Client: A tryptophan sits on a strand of my target, the PH domain of the probable serine/threonine-protein kinase roco6 from Dictyostelium discoideum.

The target sequence: SGTKSDFITKKGRGGSTFGRKSWRLRWFVLSRFDKTLKYYSKQTDKEPSCSLILEGAWLEEISPPGYKVSLHLIHPEKRTMEMEFKSESEKSSWLTAINRVIN

My starting 89-residue minibinder: MEPVDPRAVEREGERILREKNPLRAFRGLRGLIERLAREAREERDEEQRRLRRFAASILRLQLVELYRRAKDPRDRREMLRYLYRVRGQ

Co-folded model of the target and the binder:
Amino acid sequence: SGTKSDFITKKGRGGSTFGRKSWRLRWFVLSRFDKTLKYYSKQTDKEPSCSLILEGAWLEEISPPGYKVSLHLIHPEKRTMEMEFKSESEKSSWLTAINRVIN
Amino acid sequence: MEPVDPRAVEREGERILREKNPLRAFRGLRGLIERLAREAREERDEEQRRLRRFAASILRLQLVELYRRAKDPRDRREMLRYLYRVRGQ
Repeated sequence: SGTKSDFITKKGRGGSTFGRKSWRLRWFVLSRFDKTLKYYSKQTDKEPSCSLILEGAWLEEISPPGYKVSLHLIHPEKRTMEMEFKSESEKSSWLTAINRVIN
Repeated sequence: MEPVDPRAVEREGERILREKNPLRAFRGLRGLIERLAREAREERDEEQRRLRRFAASILRLQLVELYRRAKDPRDRREMLRYLYRVRGQ
């Protein structure tokens, strides 16, 4: 179908340079139908914690020296989502799916 | 080429970010990023090359934050043009 979903670890508020680092597990839902990436605190929640329209967004592959496997989804007007994956395979799958929606 | 010191790069980035004018900070940080990218292309040591590219990538995220803080429409157009030109590098 036009959706892809899974639990992904995302970085919360703050950064490694100036703030507290916080990583949280969230249920992500990508939809080609409305071109959004949403996440929910629990898989069973009816309303997302965040919904991001993907038009104008892009992905950056950032591999820190600690060998974490991550993607940063950047929307210049809205926000940046920092996602961490268990494997390169999972990252690649999401990279391909998200880029297909953006392009 | 001298080995990259991530702490020195971080300190230089922080110094540039103390600039209160978002466009001036953006331009300064852009210069640092482009230097790191150029050095990475010339670097023969794979680990040093990766460190330079990683540092540049982290600093590019800060360019996006500066764009979000800028208020002047002309400044924002300049910043956004650059961001889309270099996205995914």

Consultant: That is target Trp58, in a site made mostly of strands and loops. None of these binders has been made or assayed; structures and outcomes alike are computed. Every swap is in the binder, and each step is compared with the incumbent, the best design so far.

Client: First, p.Glu10Asp/p.Val64Thr. Glu10 has no lasting partner; Val64 touches target Ile74. Better, worse or the same?

Consultant: Predicted far worse. Thr64 touches target Ile74 and Pro76, and Asp10 stays unengaged. A hydroxyl probably suits that greasy patch poorly.

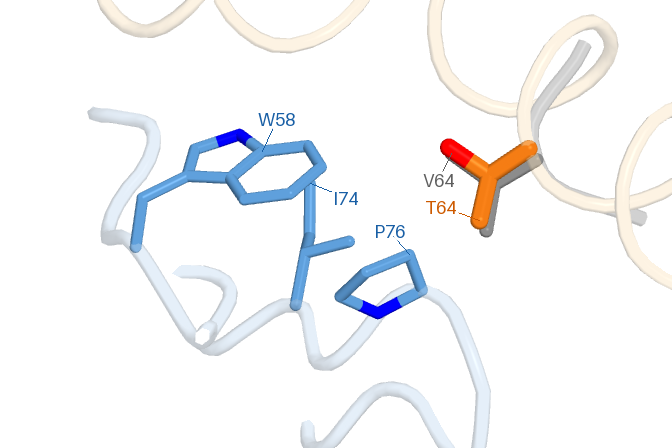
p.Val64Thr beside target Trp58, Ile74 and Pro76, with the old side chain gray, the new orange and target residues blue. These views use one predicted model apiece and draw its polar contacts as dashes; the description keeps to bonds found in a majority of the models.

Client: In p.Phe54Gln/p.Tyr67Phe, Phe54 lies against target Ile62, Ser63 and Pro64; Tyr67 touches target Pro76 and hydrogen-bonds to Glu77. Is binding diminished?

Consultant: No, it is predicted to be enhanced, giving a new incumbent. Gln54 hydrogen-bonds to the target's Ser63 backbone, perhaps repaying the lost ring. Phe67 keeps both neighbours without the hydrogen bond.

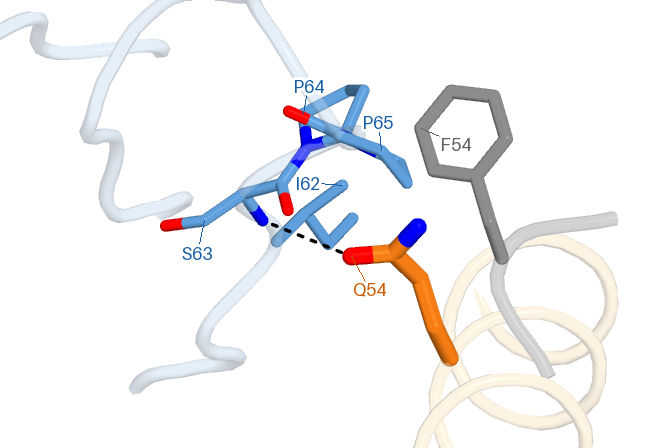
p.Phe54Gln beside target Ile62, Ser63 and Pro64.

Client: Arg60 forms a salt bridge with target Glu60, and Leu83 grazes target Trp58. Tyr84 touches target Trp58 and Pro76 and bonds to the Gly56 backbone; Gly88's backbone bonds to target Glu60. Tighter or looser after p.Arg60Asn/p.Leu83Ala/p.Tyr84Glu/p.Gly88Val?

Consultant: Much looser, by prediction, with no reliable placement of the binder. Losing hydrophobic cover around target Trp58 may contribute.

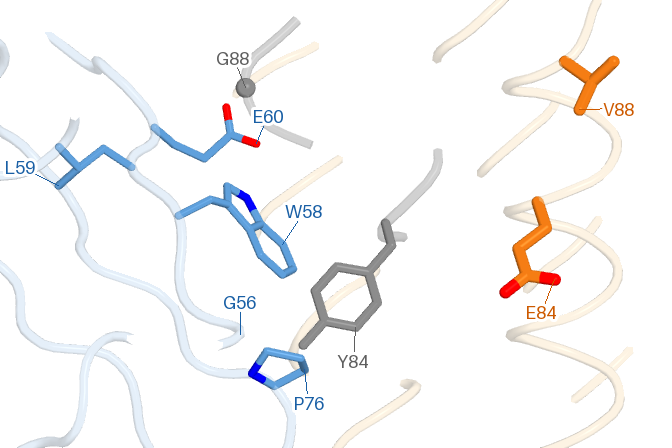
p.Tyr84Glu/p.Gly88Val overlaid on the incumbent's pose, near target Gly56, Trp58 and Glu60.

Client: Glu42 has no regular partner; Arg87 leans on target Trp58. True or false: p.Glu42Gln/p.Arg87Lys weakens binding.

Consultant: False; predicted binding barely shifts, and the incumbent stays. Lys87 also leans on the tryptophan, so either long, positive side chain seems suitable.

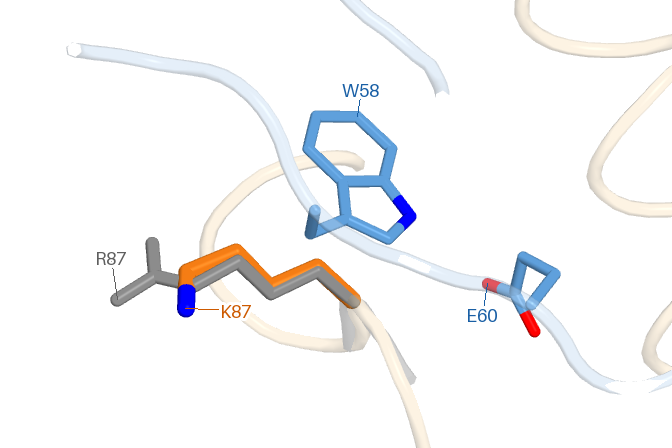
p.Arg87Lys beside target Trp58 and Glu60.

Client: Does p.Leu29Phe/p.Glu34Asp/p.Gln54Val/p.Arg87Lys bind more tightly? Leu29 and Glu34 are unengaged, Gln54 bonds to target Ser63, and Arg87 touches target Trp58.

Consultant: Yes, in the prediction, and all four carry forward. Val54 meets target Pro64, while binder Arg50 takes up the Ser63 backbone and binder Arg7 reaches target Tyr67. These added contacts may help, but no single swap earns the credit.

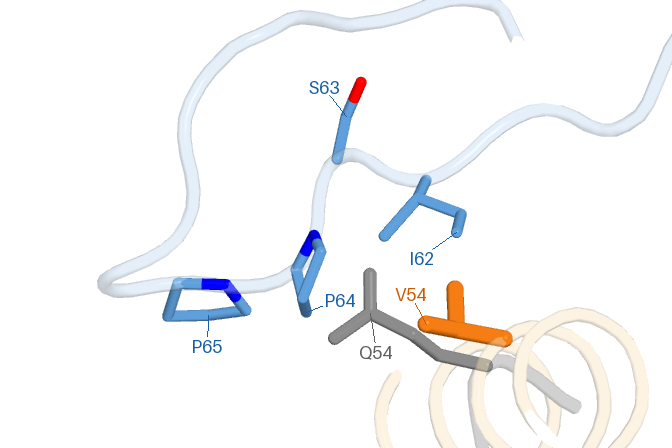
p.Gln54Val beside target Ile62, Ser63 and Pro64.

Client: Next is p.Phe67Tyr/p.Lys87Arg. Phe67 touches target Pro76 and Glu77; Lys87 touches target Trp58. Better, worse or the same?

Consultant: Predicted about the same, so neither is kept. Tyr67 hydrogen-bonds to target Glu77, and binder Arg76 forms a salt bridge there. Such polar bonds may gain little over bonds to water.

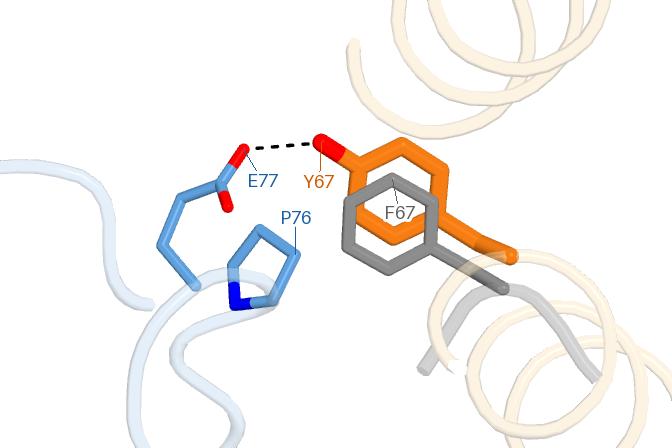
p.Phe67Tyr beside target Pro76 and Glu77.

Client: Arg50 bonds to target Ser63, Val54 meets target Pro64, Phe67 meets target Pro76 and Glu77, and Tyr84 spans target Gly56, Trp58 and Pro76. Does p.Arg50Gln/p.Val54Phe/p.Phe67Tyr/p.Tyr84Asn diminish binding?

Consultant: Yes, greatly, by prediction. Phe54 adds target Ile62 and Tyr67 bonds to target Glu77, but Gln50 and Asn84 both disengage. Those two losses are the likely cost.

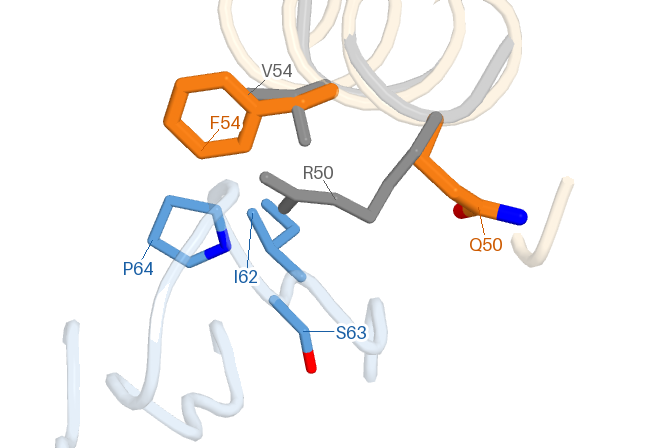
p.Val54Phe/p.Arg50Gln near target Ile62, Ser63 and Pro64, with the old binder overlaid on the new pose.

Client: Leu83 rests against target Trp58; Gly88's backbone bonds to target Glu60. Tighter or looser after p.Leu83Ser/p.Gly88Phe?

Consultant: Predicted far looser, with no trustworthy pose. Serine offers the tryptophan little hydrophobic surface, and phenylalanine may crowd a spot where glycine fits.

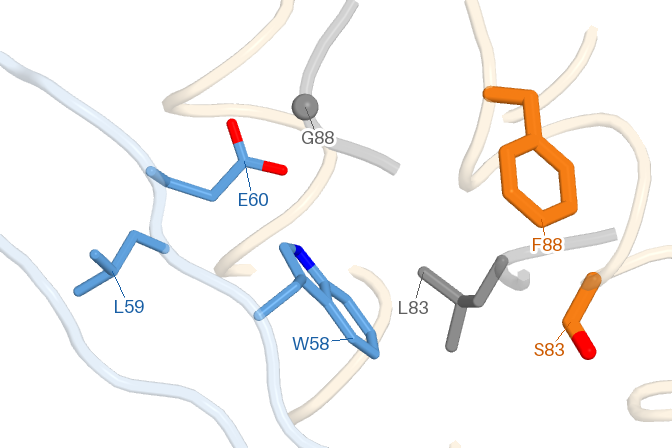
p.Gly88Phe/p.Leu83Ser overlaid on the incumbent's pose, near target Trp58, Leu59 and Glu60.

Client: Arg68 hydrogen-bonds to target Thr80 and the backbone of His75, Pro76 and Arg79; Leu83 touches target Trp58. True or false: p.Arg68Pro/p.Leu83Asn weakens binding.

Consultant: True, it is predicted to be much weaker, and its position becomes uncertain. Proline cannot donate those bonds and tends to break helices, while asparagine puts a polar group beside the tryptophan.

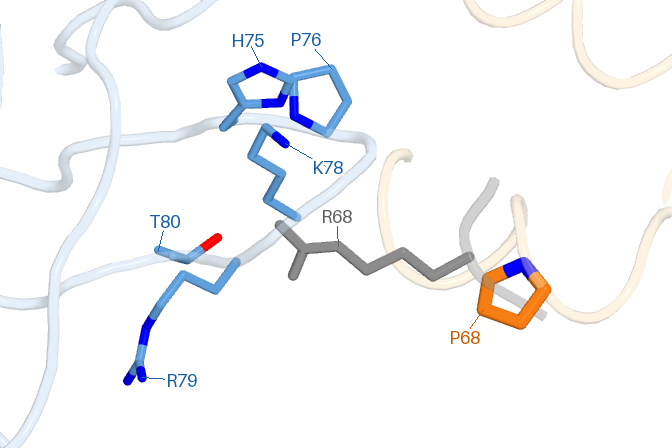
p.Arg68Pro overlaid on the incumbent's pose, near target His75, Pro76, Arg79 and Thr80.

Client: Leu80 touches target Pro76 and Glu77; Lys87 touches target Trp58. Does p.Leu80Arg/p.Lys87Leu bind more tightly?

Consultant: No; computed binding is far weaker, with no convincing arrangement. Arginine may fit badly against the proline despite the nearby acid, or leucine may be a poor replacement for a cation beside the tryptophan.

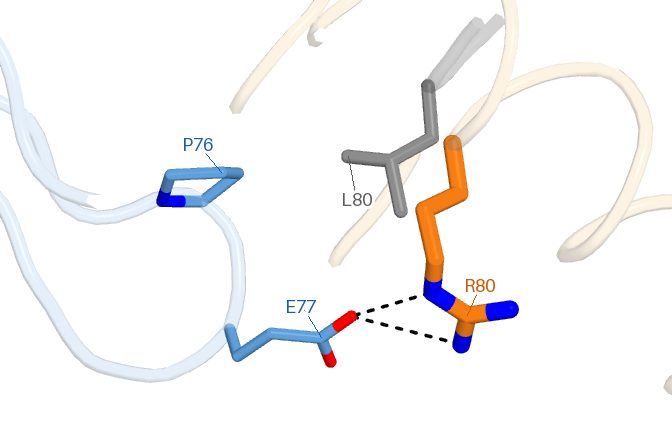
p.Leu80Arg beside target Pro76 and Glu77.

Client: Consider p.Glu10Val/p.Val64Met/p.Leu80Asn/p.Leu83Tyr. Glu10 is unengaged; Val64 touches target Trp58, Ile74 and Pro76; Leu80 meets target Pro76 and Glu77; Leu83 meets target Trp58. Better, worse or the same?

Consultant: Far worse in the prediction, which settles on no clear complex. Added bulk at 64 and 83 and polarity at 80 could each disturb the hydrophobic cluster.

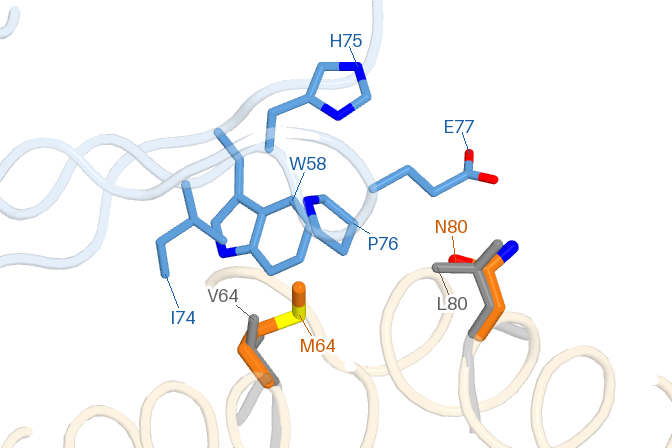
p.Val64Met/p.Leu80Asn overlaid on the incumbent's pose, near target Trp58, Ile74, Pro76 and Glu77.

Client: Ser57 bonds to target Glu60 and touches Ile62; Tyr84 spans target Gly56, Trp58 and Pro76. Is binding diminished with p.Ser57Lys/p.Tyr84Leu?

Consultant: Yes, a large predicted drop. Lys57 bonds to the target's Glu61 backbone instead, and Leu84 keeps only target Trp58. Leucine lacks the reach and hydroxyl that probably make tyrosine useful here.

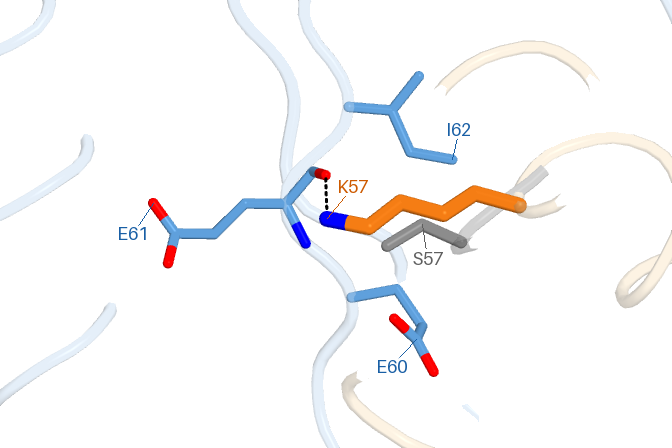
p.Ser57Lys beside target Glu60, Glu61 and Ile62.

Client: Arg7 touches target Tyr67; Val64 nestles among target Trp58, Ile74 and Pro76. Tighter or looser after p.Arg7Met/p.Val64Tyr?

Consultant: Predicted much looser. Met7 lets go, and Tyr64 bonds to target Glu60 while binder Ser57 and Arg60 lose contacts there. The ring may be too big, displacing its neighbours.

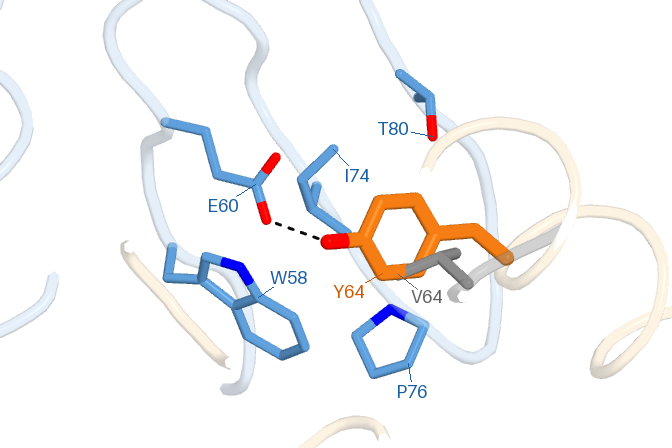
p.Val64Tyr beside target Trp58, Glu60, Ile74 and Pro76.

Client: Arg68 bonds to the target's loop around Pro76; Tyr84 bonds to target Gly56 and covers Trp58. True or false: p.Arg68Tyr/p.Tyr84Ser weakens binding.

Consultant: True, it is modelled as far weaker, without a dependable pose. Tyrosine cannot reproduce arginine's fan of hydrogen bonds, and serine is probably too short to replace the ring.

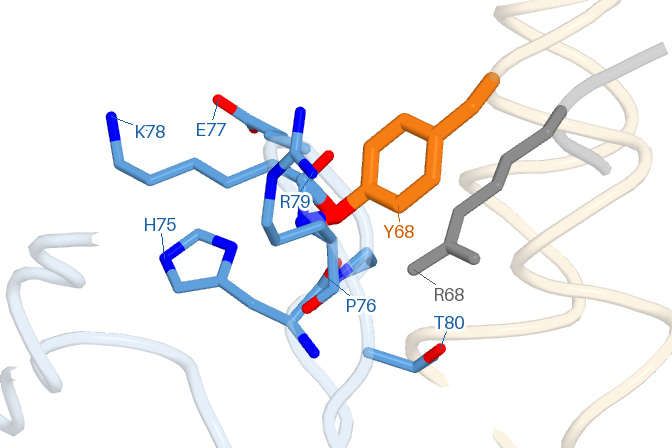
p.Arg68Tyr beside target His75, Pro76, Arg79 and Thr80.

Client: Arg60 pairs with target Glu60; Leu61 contacts target Ile62, His72 and Ile74. Does p.Arg60Tyr/p.Leu61Gln bind more tightly?

Consultant: No; predicted binding is much weaker and the placement unreliable. The salt bridge becomes impossible, and an amide would face a largely hydrophobic surface. Either could matter.

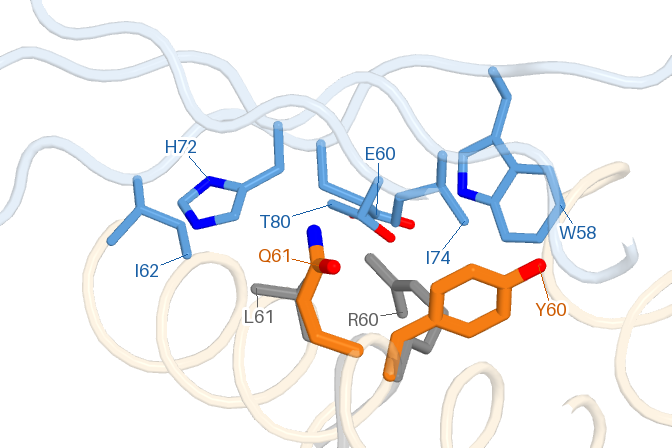
p.Leu61Gln/p.Arg60Tyr overlaid on the incumbent's pose, near target Glu60, Ile62, His72 and Ile74.

Client: Now p.Val54Phe/p.Arg60Tyr/p.Val64Ile/p.Leu83Ile. Val54 meets target Pro64, Arg60 target Glu60, Val64 the target's Ile74 patch, and Leu83 target Trp58. Better, worse or the same?

Consultant: Predicted about the same; the incumbent stays. Phe54 spreads across target Phe18 and Ile62 through Pro65, while Tyr60 only brushes the surface. Ile64 keeps target Ile74, and Ile83 keeps target Trp58. Since Tyr60 is tolerated here, Gln61 looks the likelier culprit in the previous step, though Phe54 may be compensating.

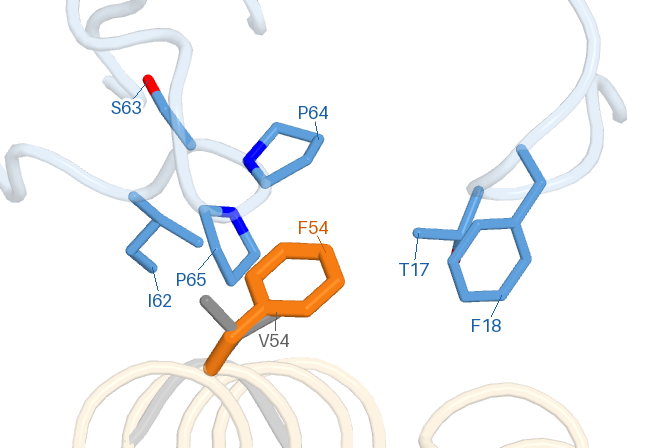
p.Val54Phe near target Phe18, Ile62 and Pro64, with the old binder overlaid on the new pose.

Client: Phe67 touches target Pro76 and Glu77; Tyr84 spans target Gly56, Trp58 and Pro76. Does p.Phe67Ser/p.Tyr84Leu diminish binding?

Consultant: Yes, sharply, by prediction. Ser67 disengages and Leu84 retains only target Trp58. Both rings flanking target Pro76 are gone, which plausibly leaves it poorly covered.

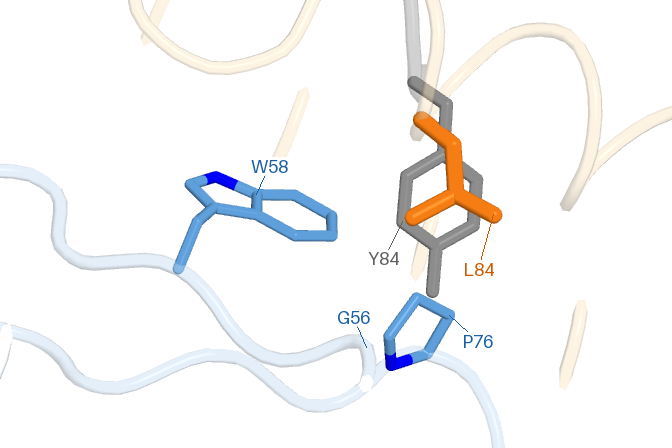
p.Tyr84Leu beside target Gly56, Trp58 and Pro76.

Client: Val54 meets target Pro64; Leu61 contacts target Ile62, His72 and Ile74. Tighter or looser after p.Val54Gln/p.Leu61Val?

Consultant: Predicted tighter, making this the incumbent. Gln54 bonds to the target's Glu61 and Ser63 backbone, Val61 touches target Glu60 and His72, and binder Pro6 reaches target Pro64 and Tyr67. Glutamine was replaced in an earlier gain, so its value may depend on context: the smaller Val61 may let the helix settle closer.

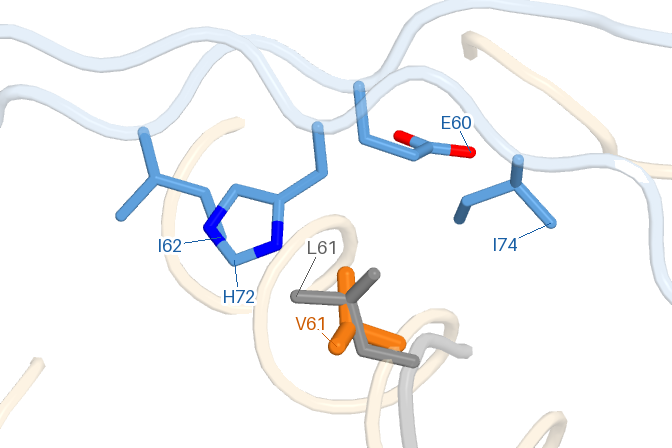
p.Leu61Val beside target Glu60, Ile62, His72 and Ile74.

Client: Leu51 touches target Pro64; Arg60 pairs with target Glu60. True or false: p.Leu51Gly/p.Arg60Lys weakens binding.

Consultant: False; predicted binding hardly moves, and neither is kept. Lys60 preserves the salt bridge, and Gly51 gives up a contact that appears dispensable.

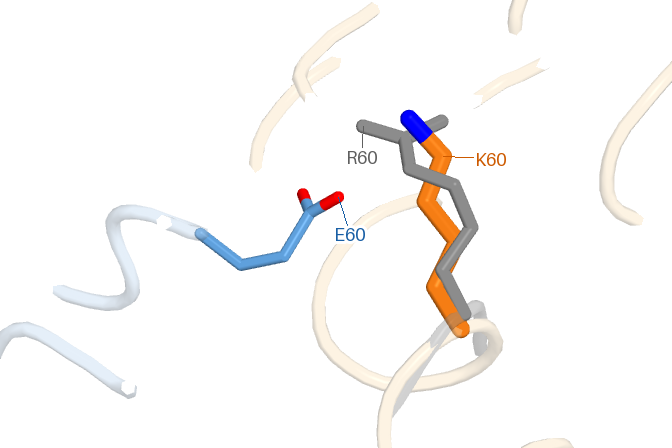
p.Arg60Lys beside target Glu60.

Client: Which design comes out best?

Consultant: The one carrying p.Leu29Phe/p.Glu34Asp/p.Phe54Gln/p.Leu61Val/p.Tyr67Phe/p.Arg87Lys. It is predicted to bind far better than the start, with a confidently modelled interface.

Its sequence: MEPVDPRAVEREGERILREKNPLRAFRGFRGLIDRLAREAREERDEEQRRLRRQAASILRVQLVELFRRAKDPRDRREMLRYLYRVKGQ

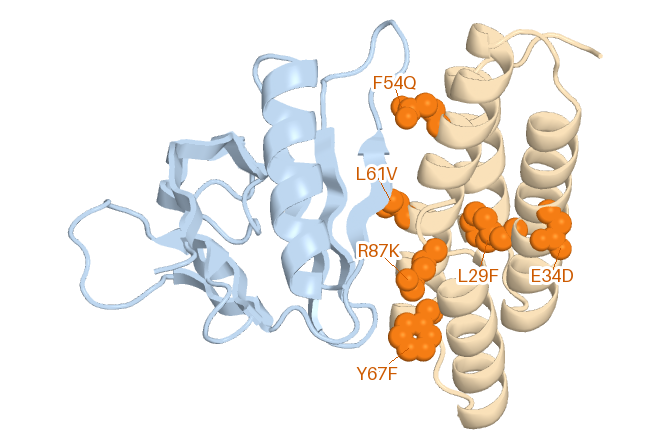
The whole final complex, with the target pale blue, the binder pale orange and side chains differing from the start as orange spheres.

Client: What does this target want from a binder?

Consultant: The predictions favor hydrophobic cover over target Trp58, Ile74 and Pro76. On the binder, that means valine or isoleucine at 64, an aromatic ring at 67, leucine at 80, leucine or isoleucine at 83, and tyrosine at 84, with lysine or arginine at 87.

They also favor bonds to the target's backbone, from binder Arg68, Tyr84, Arg50 and Gln54, the last paired with Val61. Around target Glu60, the best design keeps Ser57, a positive residue at 60 and Gly88.

Swaps always came in groups, so individual blame is inferred. Still, the predictions argue against polar side chains at binder positions 61, 64, 80 and 83, bulk at 64 or 88, and replacing Arg68 or Tyr84.